Redesigning an antibody Fv against a DUF427 domain-containing protein

The most distinctive residue of the site was a tryptophan, set next to a proline in a loop of the target, a DUF427 domain-containing protein. The binder was an antibody Fv, with heavy (HC) and light (LC) variable domains. All structures and effects on binding described here were computed, with each outcome reflecting how a prediction judged the interface, and nothing was measured.

Target sequence: MRATVDGTVIAEAPESELVRIEGNWYFPPSAVAPGALSESPTPYTCPWKGPAQYWDVVTPKGTTKDGAWSYPDLMPSAVDRVGTDFAGYVAFSPGVTVSEG

Starting Fv: VH: EVQLQESGPSLVKPSQTLSLTCSVTGDSITSDIWSWIRKFPGNKLEYMGYIDFEGDTYYHPSLKSRISITRDTSKNQHYLQLSSVTTEDTATYYCANYEPDYWGEGTLVTVSA VL: DIVLTQSPATLSVTPGDSVSLSCRASQSVNYNLHWYQQKSHESPRLLIKYADELESGIPSRFSGSGSGTDFTLSINSVETEDFGMYFCQQLLHLPVTFGGGTKLEIK

Here is the predicted structure of the unmutated complex.
Amino acid sequence: MRATVDGTVIAEAPESELVRIEGNWYFPPSAVAPGALSESPTPYTCPWKGPAQYWDVVTPKGTTKDGAWSYPDLMPSAVDRVGTDFAGYVAFSPGVTVSEG
Amino acid sequence: EVQLQESGPSLVKPSQTLSLTCSVTGDSITSDIWSWIRKFPGNKLEYMGYIDFEGDTYYHPSLKSRISITRDTSKNQHYLQLSSVTTEDTATYYCANYEPDYWGEGTLVTVSA
Amino acid sequence: DIVLTQSPATLSVTPGDSVSLSCRASQSVNYNLHWYQQKSHESPRLLIKYADELESGIPSRFSGSGSGTDFTLSINSVETEDFGMYFCQQLLHLPVTFGGGTKLEIK
Repeated sequence: MRATVDGTVIAEAPESELVRIEGNWYFPPSAVAPGALSESPTPYTCPWKGPAQYWDVVTPKGTTKDGAWSYPDLMPSAVDRVGTDFAGYVAFSPGVTVSEG
Repeated sequence: EVQLQESGPSLVKPSQTLSLTCSVTGDSITSDIWSWIRKFPGNKLEYMGYIDFEGDTYYHPSLKSRISITRDTSKNQHYLQLSSVTTEDTATYYCANYEPDYWGEGTLVTVSA
Repeated sequence: DIVLTQSPATLSVTPGDSVSLSCRASQSVNYNLHWYQQKSHESPRLLIKYADELESGIPSRFSGSGSGTDFTLSINSVETEDFGMYFCQQLLHLPVTFGGGTKLEIK
């Protein structure tokens, strides 16, 4: 599985290392290319996952505002609901293409 | 298999409180998020609010002063109360889960003097 | 509030036709867009969740596509049981909102 923007691979991992939640693939933080993410102040709180951290996706060709998000502080009930701890895992907005690579 | 069934009055007078019950079978109500949705005449749908599996609630801002969603885990039921109703609250009321992917059969509630 | 605009309001077709229904969001909802069918005197039925995931038990002639603000429900070779109302719904931003619906009717 790969996440790409304008032909640049910004995350890659085997599907077995990803978590699928609400239609989004969540990549482990170690799978994300160094320097690809810059913190965004955009606020969001999921009713069952808790506060989100949005990220701008940065490549040599440009920046995709709020192109990614993660949940660094998961609610304990969210871990129980999903069956695994995905704190800090990174999901991508539609401006980033996620595909089998 | 999860099943949901609404119950309550079909006729309510203006200024009264509308009270509905949703009975859930096939799963515990503590393992999901449960909502109320209504469909107005003319096919407009409104997601009224929900109660999550921790018991915390979220309400549509236009209803926040009038709505209460509660649950009784021993009966496996959740409830809608809507106070100070007017004829504009006439609708078919559905209980549902979060997304929702489970819907009750719906109950028509008419608000009329 | 996120406004979901469905078009067309009514679509008249002959069984066997293939059709596409549109849902446009006033701001991005990422992939958090669901499609429901509601036949007369029935409760809504989930067809497609999260833009393109076919719900278990729904015929494969239904499919969803799109992301962000523009979404499409496609029905390949409409069958007589497919006539009814179709609604889109977003679940990303509170308040949760529905589209105004598209009526699919027999020509």

Numbering runs sequentially along each chain rather than by an antibody scheme. Binder residues carry HC or LC, and residues without a prefix belong to the target.

The tryptophan was Trp48. In the starting model, HC Ile33, HC Phe53 and HC Tyr98 gathered around it, while HC Tyr50 and HC Tyr98 met its neighbor Pro47. HC Asp32 formed a salt bridge with Arg81 on a nearby helix. The light chain covered Glu22, Gly23, Tyr44 and Pro94, and LC Glu53 paired with Arg20. Each variant was made from, and compared with, the best design up to that point, called the baseline.

1. The first change was LC Asn30Ser, in CDR-L1, where the asparagine rested against Pro94. Predicted affinity decreased, and the baseline stayed as it was. The variant could not be placed on the target with confidence, so there were no new contacts to read. Serine is shorter and may have covered the proline ring less well.

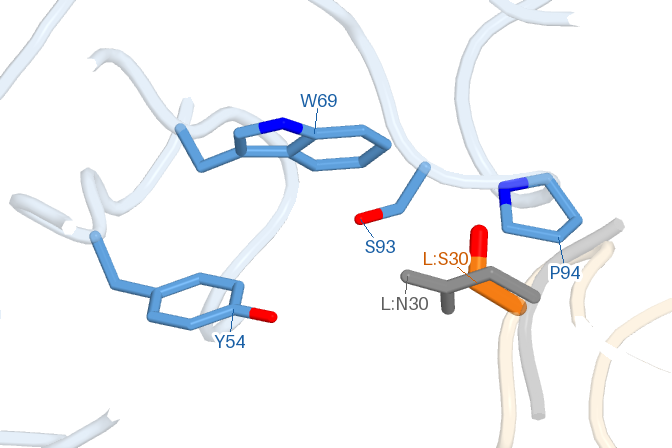
LC Asn30Ser near target Ser93 and Pro94, with the old side chain in gray, the new one in orange and target residues in blue. Here and below, any dashes link polar atoms that lie close in one sampled model; some don't hold up in repeat predictions, and the text doesn't count them.

2. Next came HC Ser31Asn + HC Tyr50Phe + HC Phe53Leu. The CDR-H1 serine had no consistent contact, while in CDR-H2 the tyrosine lay on Pro47 and the phenylalanine on Trp48 and Ser77. The modelled interface improved, and all three changes entered the baseline. HC Asn31 just grazed Arg81, HC Phe50 kept the Pro47 contact, and HC Leu53 sat against Ser77 and Arg81, giving up Trp48. HC Tyr98 lost touch with Pro47. A leucine may fit the helix surface better, and a ring without a hydroxyl may be easier to bury beside proline, but no one change could be credited.

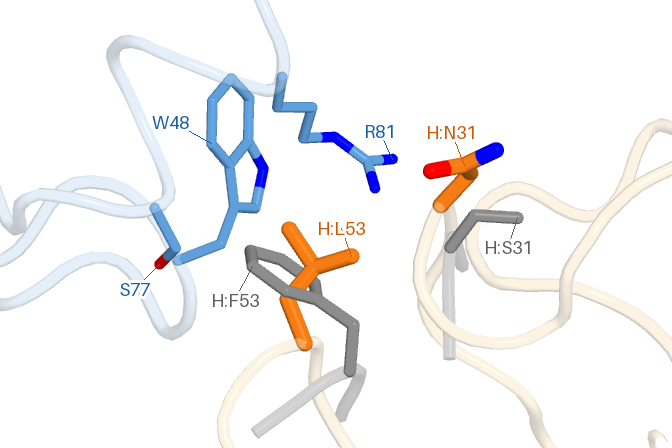
HC Phe53Leu and HC Ser31Asn with target Trp48, Ser77 and Arg81.

3. HC Glu54Gln altered a CDR-H2 glutamate that lay against Ser77 and hydrogen-bonded to it. The change was computed to be unfavorable and was dropped. The glutamine made only marginal contact with Ser77, without the hydrogen bond, although HC Tyr98 regained Pro47. Because the two side chains are almost the same size, the loss probably reflected chemistry: a carboxylate is a stronger hydrogen-bond acceptor than a neutral amide.

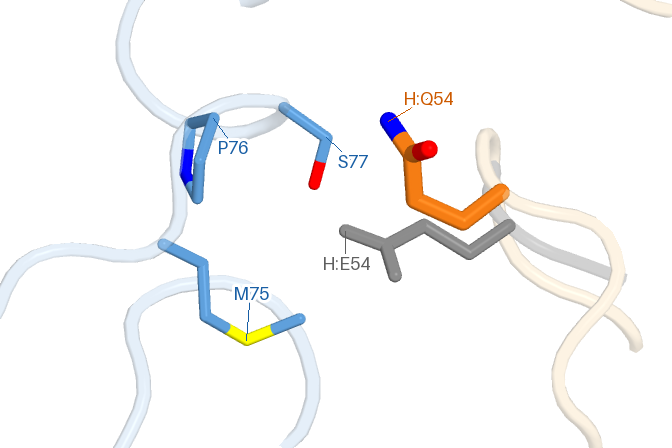
HC Glu54Gln beside target Met75, Pro76 and Ser77.

4. In CDR-L2, LC Tyr50Glu replaced a ring that lay across Glu22 and Gly23. The predicted effect was strongly negative, and the tyrosine was kept. No reliable model of the complex emerged. Glycine leaves the backbone exposed as a flat surface that suits an aromatic ring, and the change likely gave up that fit while bringing a negative charge close to Glu22.

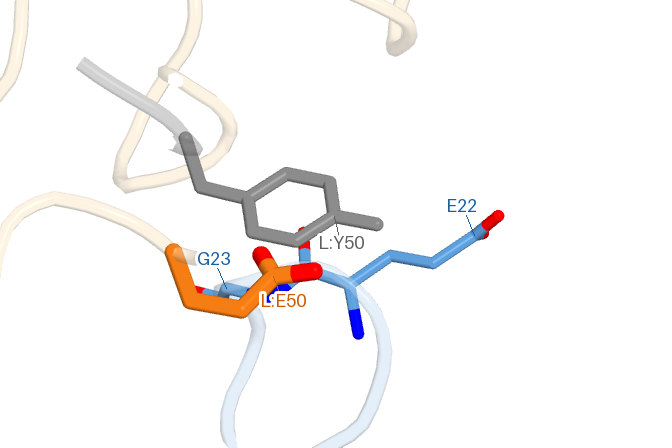
LC Tyr50Glu at target Glu22 and Gly23.

5. LC Tyr31Leu exchanged the CDR-L1 tyrosine that leaned on Pro94 for a smaller aliphatic residue. This variant underperformed badly in silico and was set aside. Its position on the target was too uncertain to interpret. Aromatic rings stack well on proline, and in these surroundings leucine may have been unable to make up for that contact.

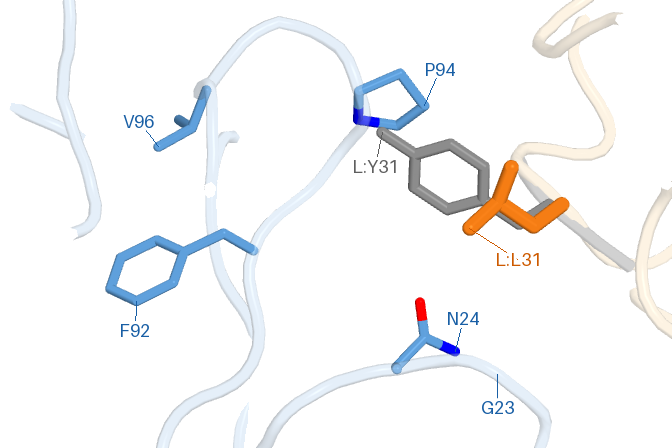
LC Tyr31Leu among target Gly23, Asn24, Phe92 and Pro94.

6. HC Asp52Asn concerned a CDR-H2 aspartate that only brushed Pro47. Predicted affinity increased, and the variant became the baseline. The asparagine hydrogen-bonded to the Pro47 backbone. A proline in a chain has no backbone NH and offers only its carbonyl oxygen, to which an amide can donate and a charged aspartate cannot, so this bond was the likely source of the gain. The rest of the loop seemed to settle too: HC Glu54 gained a hydrogen bond to the Ser77 backbone, and HC Tyr58 came onto Pro47.

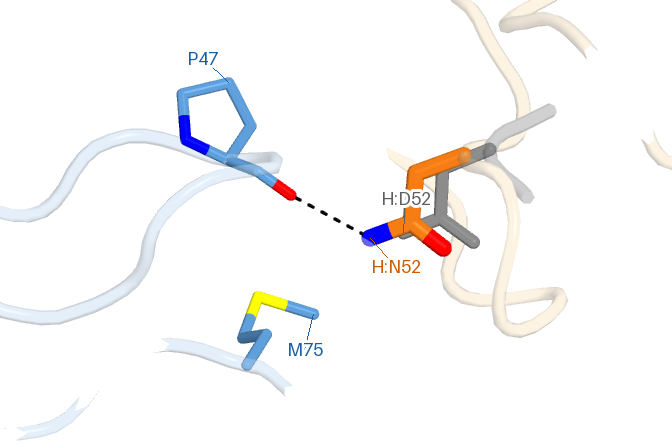
HC Asp52Asn with target Pro47 and Met75.

7. HC Glu54Lys reversed the charge of the glutamate, which by then touched Met75 and Ser77 and bonded to both the side chain and backbone of the serine. The modelled interface deteriorated sharply, so the baseline stood. The prediction did not settle on a trustworthy pose. Ser77 lies near the start of a helix, where free backbone NH groups favor acceptors and negative charge. A need for such an acceptor would fit both the moderate loss with glutamine and the large one with lysine.

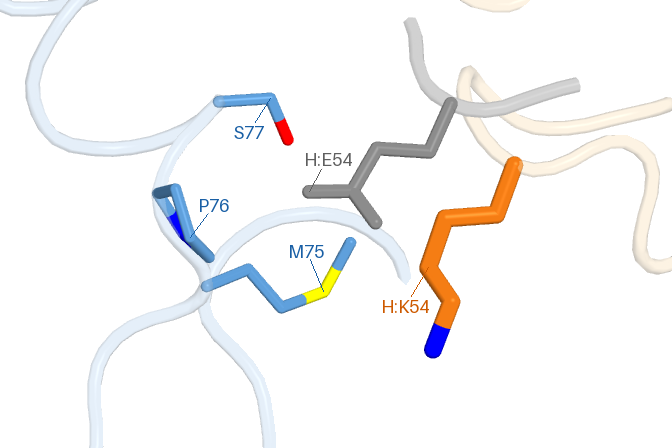
HC Glu54Lys next to target Met75, Pro76 and Ser77.

8. The next variant combined HC Asp56Asn + LC Asn30Leu + LC Leu92Gly. The CDR-H2 aspartate had faint contact with Met75, the asparagine sat on Pro94, and the CDR-L3 leucine lay against Tyr44 and hydrogen-bonded to it through backbone. The set was computed to be highly unfavorable and was discarded. The complex could not be modelled with confidence. Glycine would remove the side-chain contact with Tyr44 and might loosen CDR-L3, but either of the other changes could also have been responsible.

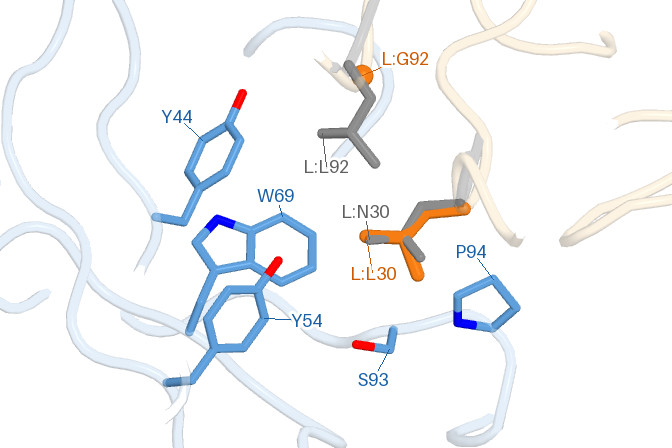
LC Asn30Leu and LC Leu92Gly, laid onto the earlier design's pose, with target Tyr44, Trp69 and Pro94.

9. HC Ile33Leu swapped one isomer for another at a CDR-H1 position in contact with Trp48. The variant outperformed the baseline in silico and replaced it. The leucine held on to Trp48 and also reached Arg81. Branching one carbon farther from the backbone probably let it fit better between the indole and the arginine. The Arg81 contact came and went in later models, so it may have been only part of the explanation.

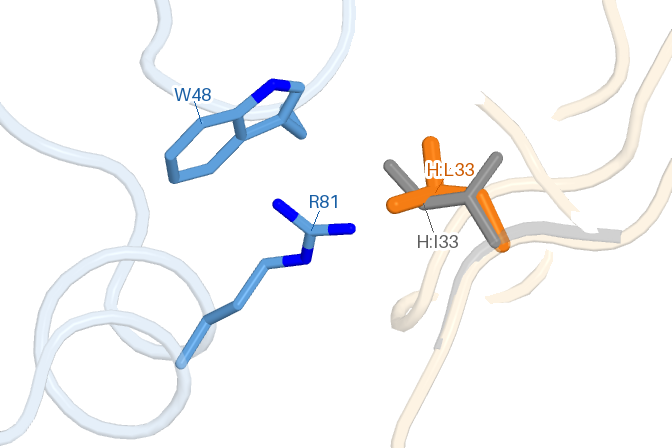
HC Ile33Leu with target Trp48 and Arg81.

10. HC Leu33Glu + HC Phe50Met changed that leucine, on Trp48 and Arg81, along with the ring on Pro47. Predicted affinity decreased steeply, and neither change was kept. HC Glu33 still touched Trp48 and formed a salt bridge with Arg81, but HC Asp32 lost its own, so the ion pair had merely changed hands. HC Met50 stayed on Pro47, which LC Leu94 also reached. Elsewhere, HC Glu99 came close to the like-charged Glu22, HC Glu54 no longer lay snugly on Ser77, and LC Leu92 lost its side-chain contact with Tyr44. Burying a carboxylate against tryptophan and losing a rigid ring were both plausible costs.

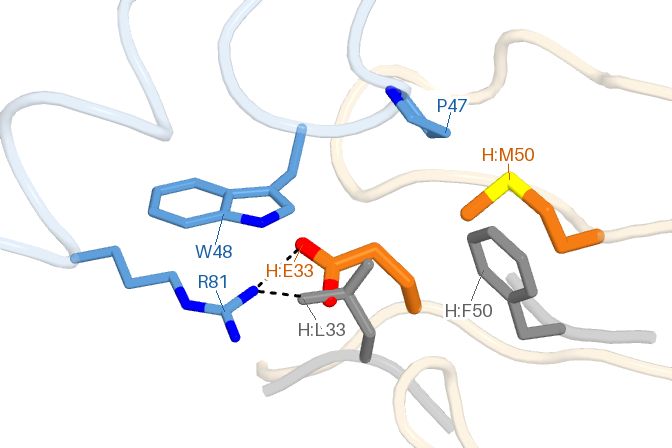
HC Leu33Glu and HC Phe50Met with target Pro47, Trp48 and Arg81.

11. LC Tyr31Ile + LC Tyr50Trp replaced two tyrosines, the first on Pro94 and the second on Glu22 and Gly23. The predicted effect was positive, and the pair was carried forward. LC Trp50 covered the same two residues, while LC Ile31 contacted Gly23 instead of Pro94. The broader indole may have covered the exposed backbone more fully, with a compact isoleucine fitting alongside. Since the changes came together, their separate contributions were unknown.

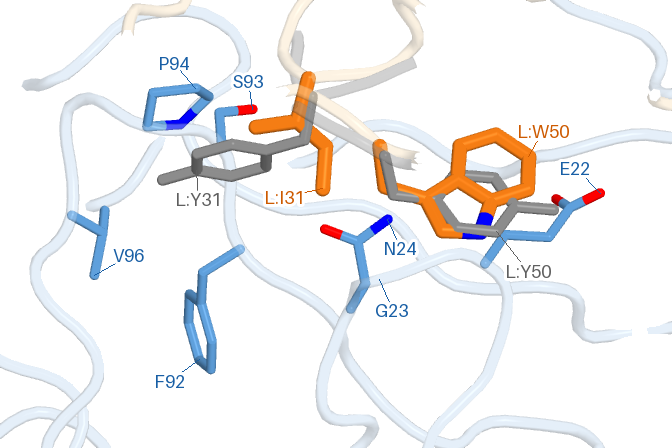
LC Tyr31Ile and LC Tyr50Trp with target Glu22, Gly23 and Pro94.

12. LC Ile31Phe + LC Leu92Trp enlarged the isoleucine on Gly23 and the leucine on Tyr44. This combination was computed to be very unfavorable, leaving the baseline unchanged. LC Phe31 went to Pro94 and left Gly23. LC Trp92 kept both the backbone hydrogen bond and the side-chain contact with Tyr44 and extended to Trp69, which LC Asn30 now touched as well. The contacts did not account for so large a loss, though the added bulk may have strained the fit.

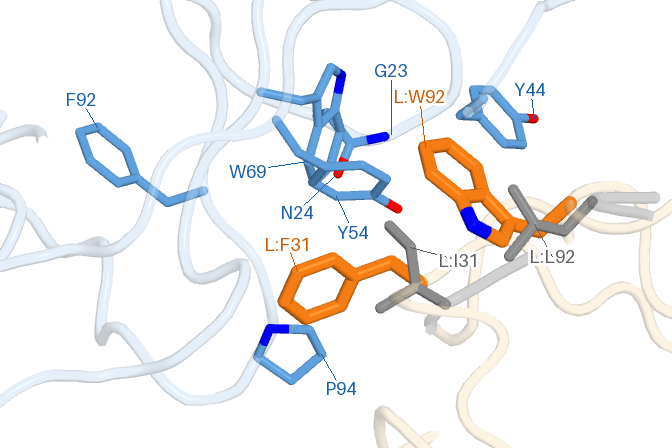
LC Ile31Phe and LC Leu92Trp with target Gly23, Tyr44, Trp69 and Pro94.

13. HC Phe50Tyr + LC Trp50Tyr restored the starting tyrosines at the sites facing Pro47 and the Glu22–Gly23 loop, respectively. The modelled interface deteriorated markedly, and the baseline was retained. Each tyrosine kept its predecessor's partners, but HC Tyr58 left Pro47 and HC Glu54 lost its close fit against Ser77. Both losses were in CDR-H2, hinting that the added hydroxyl disturbed that loop, although the smaller LC ring could have mattered as much.

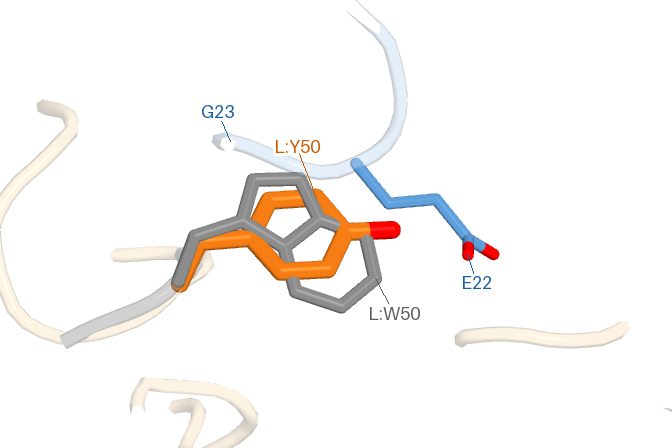
LC Trp50Tyr over target Glu22 and Gly23.

14. LC Ile31Leu changed only the branching of the residue on Gly23. Predicted affinity decreased, so isoleucine stayed. The leucine contacted Pro94 instead of Gly23, and HC Leu33 picked up Arg81 again. Like phenylalanine before it, leucine had abandoned the glycine, suggesting that with LC Trp50 present the β-branched shape was better suited to that surface.

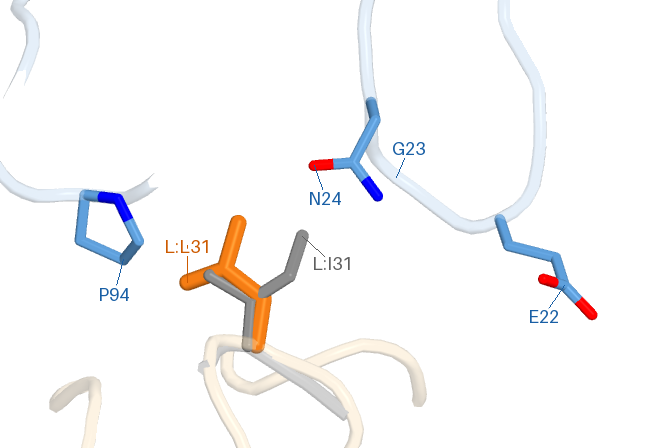
LC Ile31Leu with target Gly23, Asn24 and Pro94.

15. HC Tyr98Pro replaced the CDR-H3 tyrosine that rested on Trp48. The predicted effect was heavily negative, and the change was rejected. No dependable binding geometry was found. Proline would remove the aromatic contact and also constrain the backbone of a short loop, and either could explain the result.

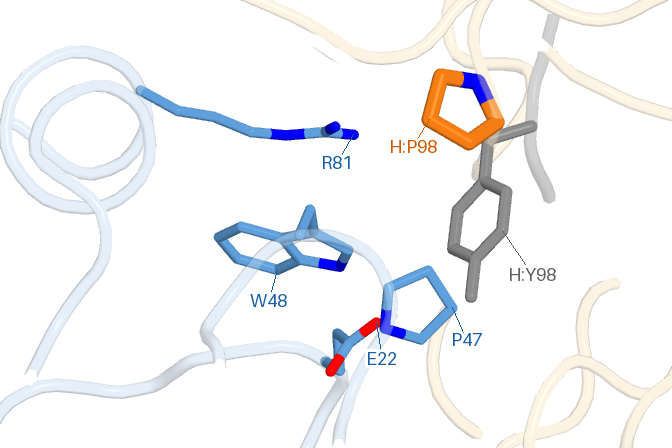
HC Tyr98Pro with target Pro47, Trp48 and Arg81.

16. HC Leu33Ile + HC Leu53Lys + LC Leu92Trp changed three leucines: the first on Trp48, the second on Ser77 and Arg81, and the third on Tyr44, where it also made a backbone hydrogen bond. The variant greatly underperformed in silico and was not adopted. Its placement on the target was unreliable. A lysine beside Arg81 would probably be repelled, but the other two changes had each appeared in lower-ranked designs, so the blame could not be assigned.

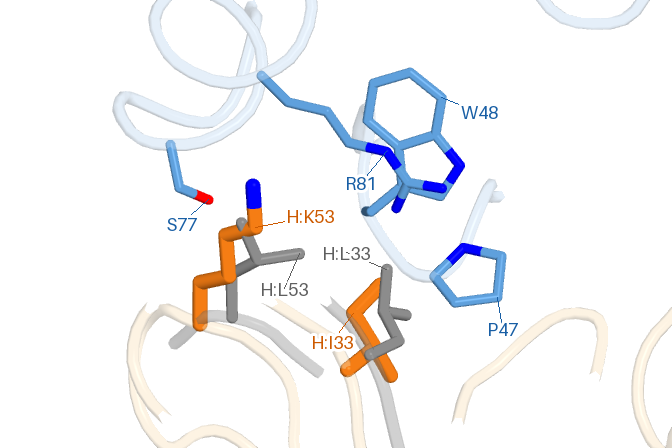
HC Leu53Lys and HC Leu33Ile with target Trp48, Ser77 and Arg81.

The best design overall was variant 11, carrying HC Ser31Asn + HC Ile33Leu + HC Tyr50Phe + HC Asp52Asn + HC Phe53Leu + LC Tyr31Ile + LC Tyr50Trp. It far outperformed the starting Fv in silico, and its interface was predicted with confidence.

Final Fv: VH: EVQLQESGPSLVKPSQTLSLTCSVTGDSITNDLWSWIRKFPGNKLEYMGFINLEGDTYYHPSLKSRISITRDTSKNQHYLQLSSVTTEDTATYYCANYEPDYWGEGTLVTVSA VL: DIVLTQSPATLSVTPGDSVSLSCRASQSVNINLHWYQQKSHESPRLLIKWADELESGIPSRFSGSGSGTDFTLSINSVETEDFGMYFCQQLLHLPVTFGGGTKLEIK

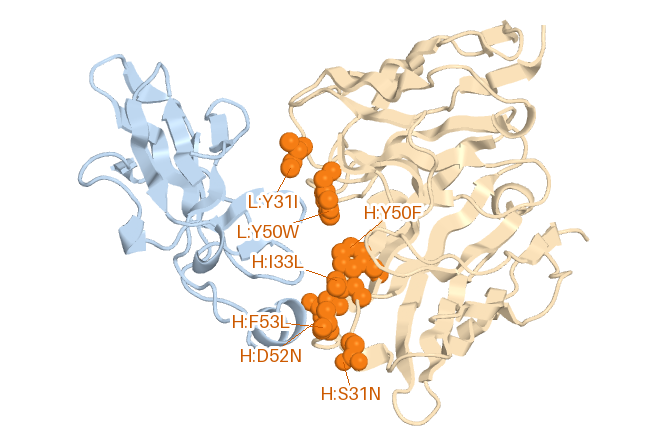
The whole final complex, with the target in pale blue, the binder in pale orange and side chains that differ from the start as orange spheres.

On the heavy chain, the predictions favored a nonpolar cradle for Pro47 and Trp48, built from HC Leu33, HC Phe50, HC Tyr58 and HC Tyr98, with HC Leu53 against the helix. They also favored precisely matched polar groups: an amide donor at HC 52 for the Pro47 carbonyl and a carboxylate at HC 54 for Ser77. HC Asp32 and HC Glu99 paired with Arg81, though HC Glu99 remained close to Glu22, and LC Glu53 paired with Arg20. None of these three was varied.

On the light chain, the preferred arrangement was a broad aromatic at LC 50 over Glu22 and Gly23, with isoleucine beside it at LC 31. LC Asn30 and framework LC Ser67 lay on Pro94, and LC Leu92 on Tyr44.

The predictions argued against an acid facing Glu22, glutamine or lysine at HC 54, proline at HC 98, serine at LC 30 and leucine at LC 31. Less certainly, because they were tried only in combinations, they disfavored charge at HC 33, lysine at HC 53, and glycine or tryptophan at LC 92. Throughout, they favored well-matched shape and hydrogen bonding over added bulk.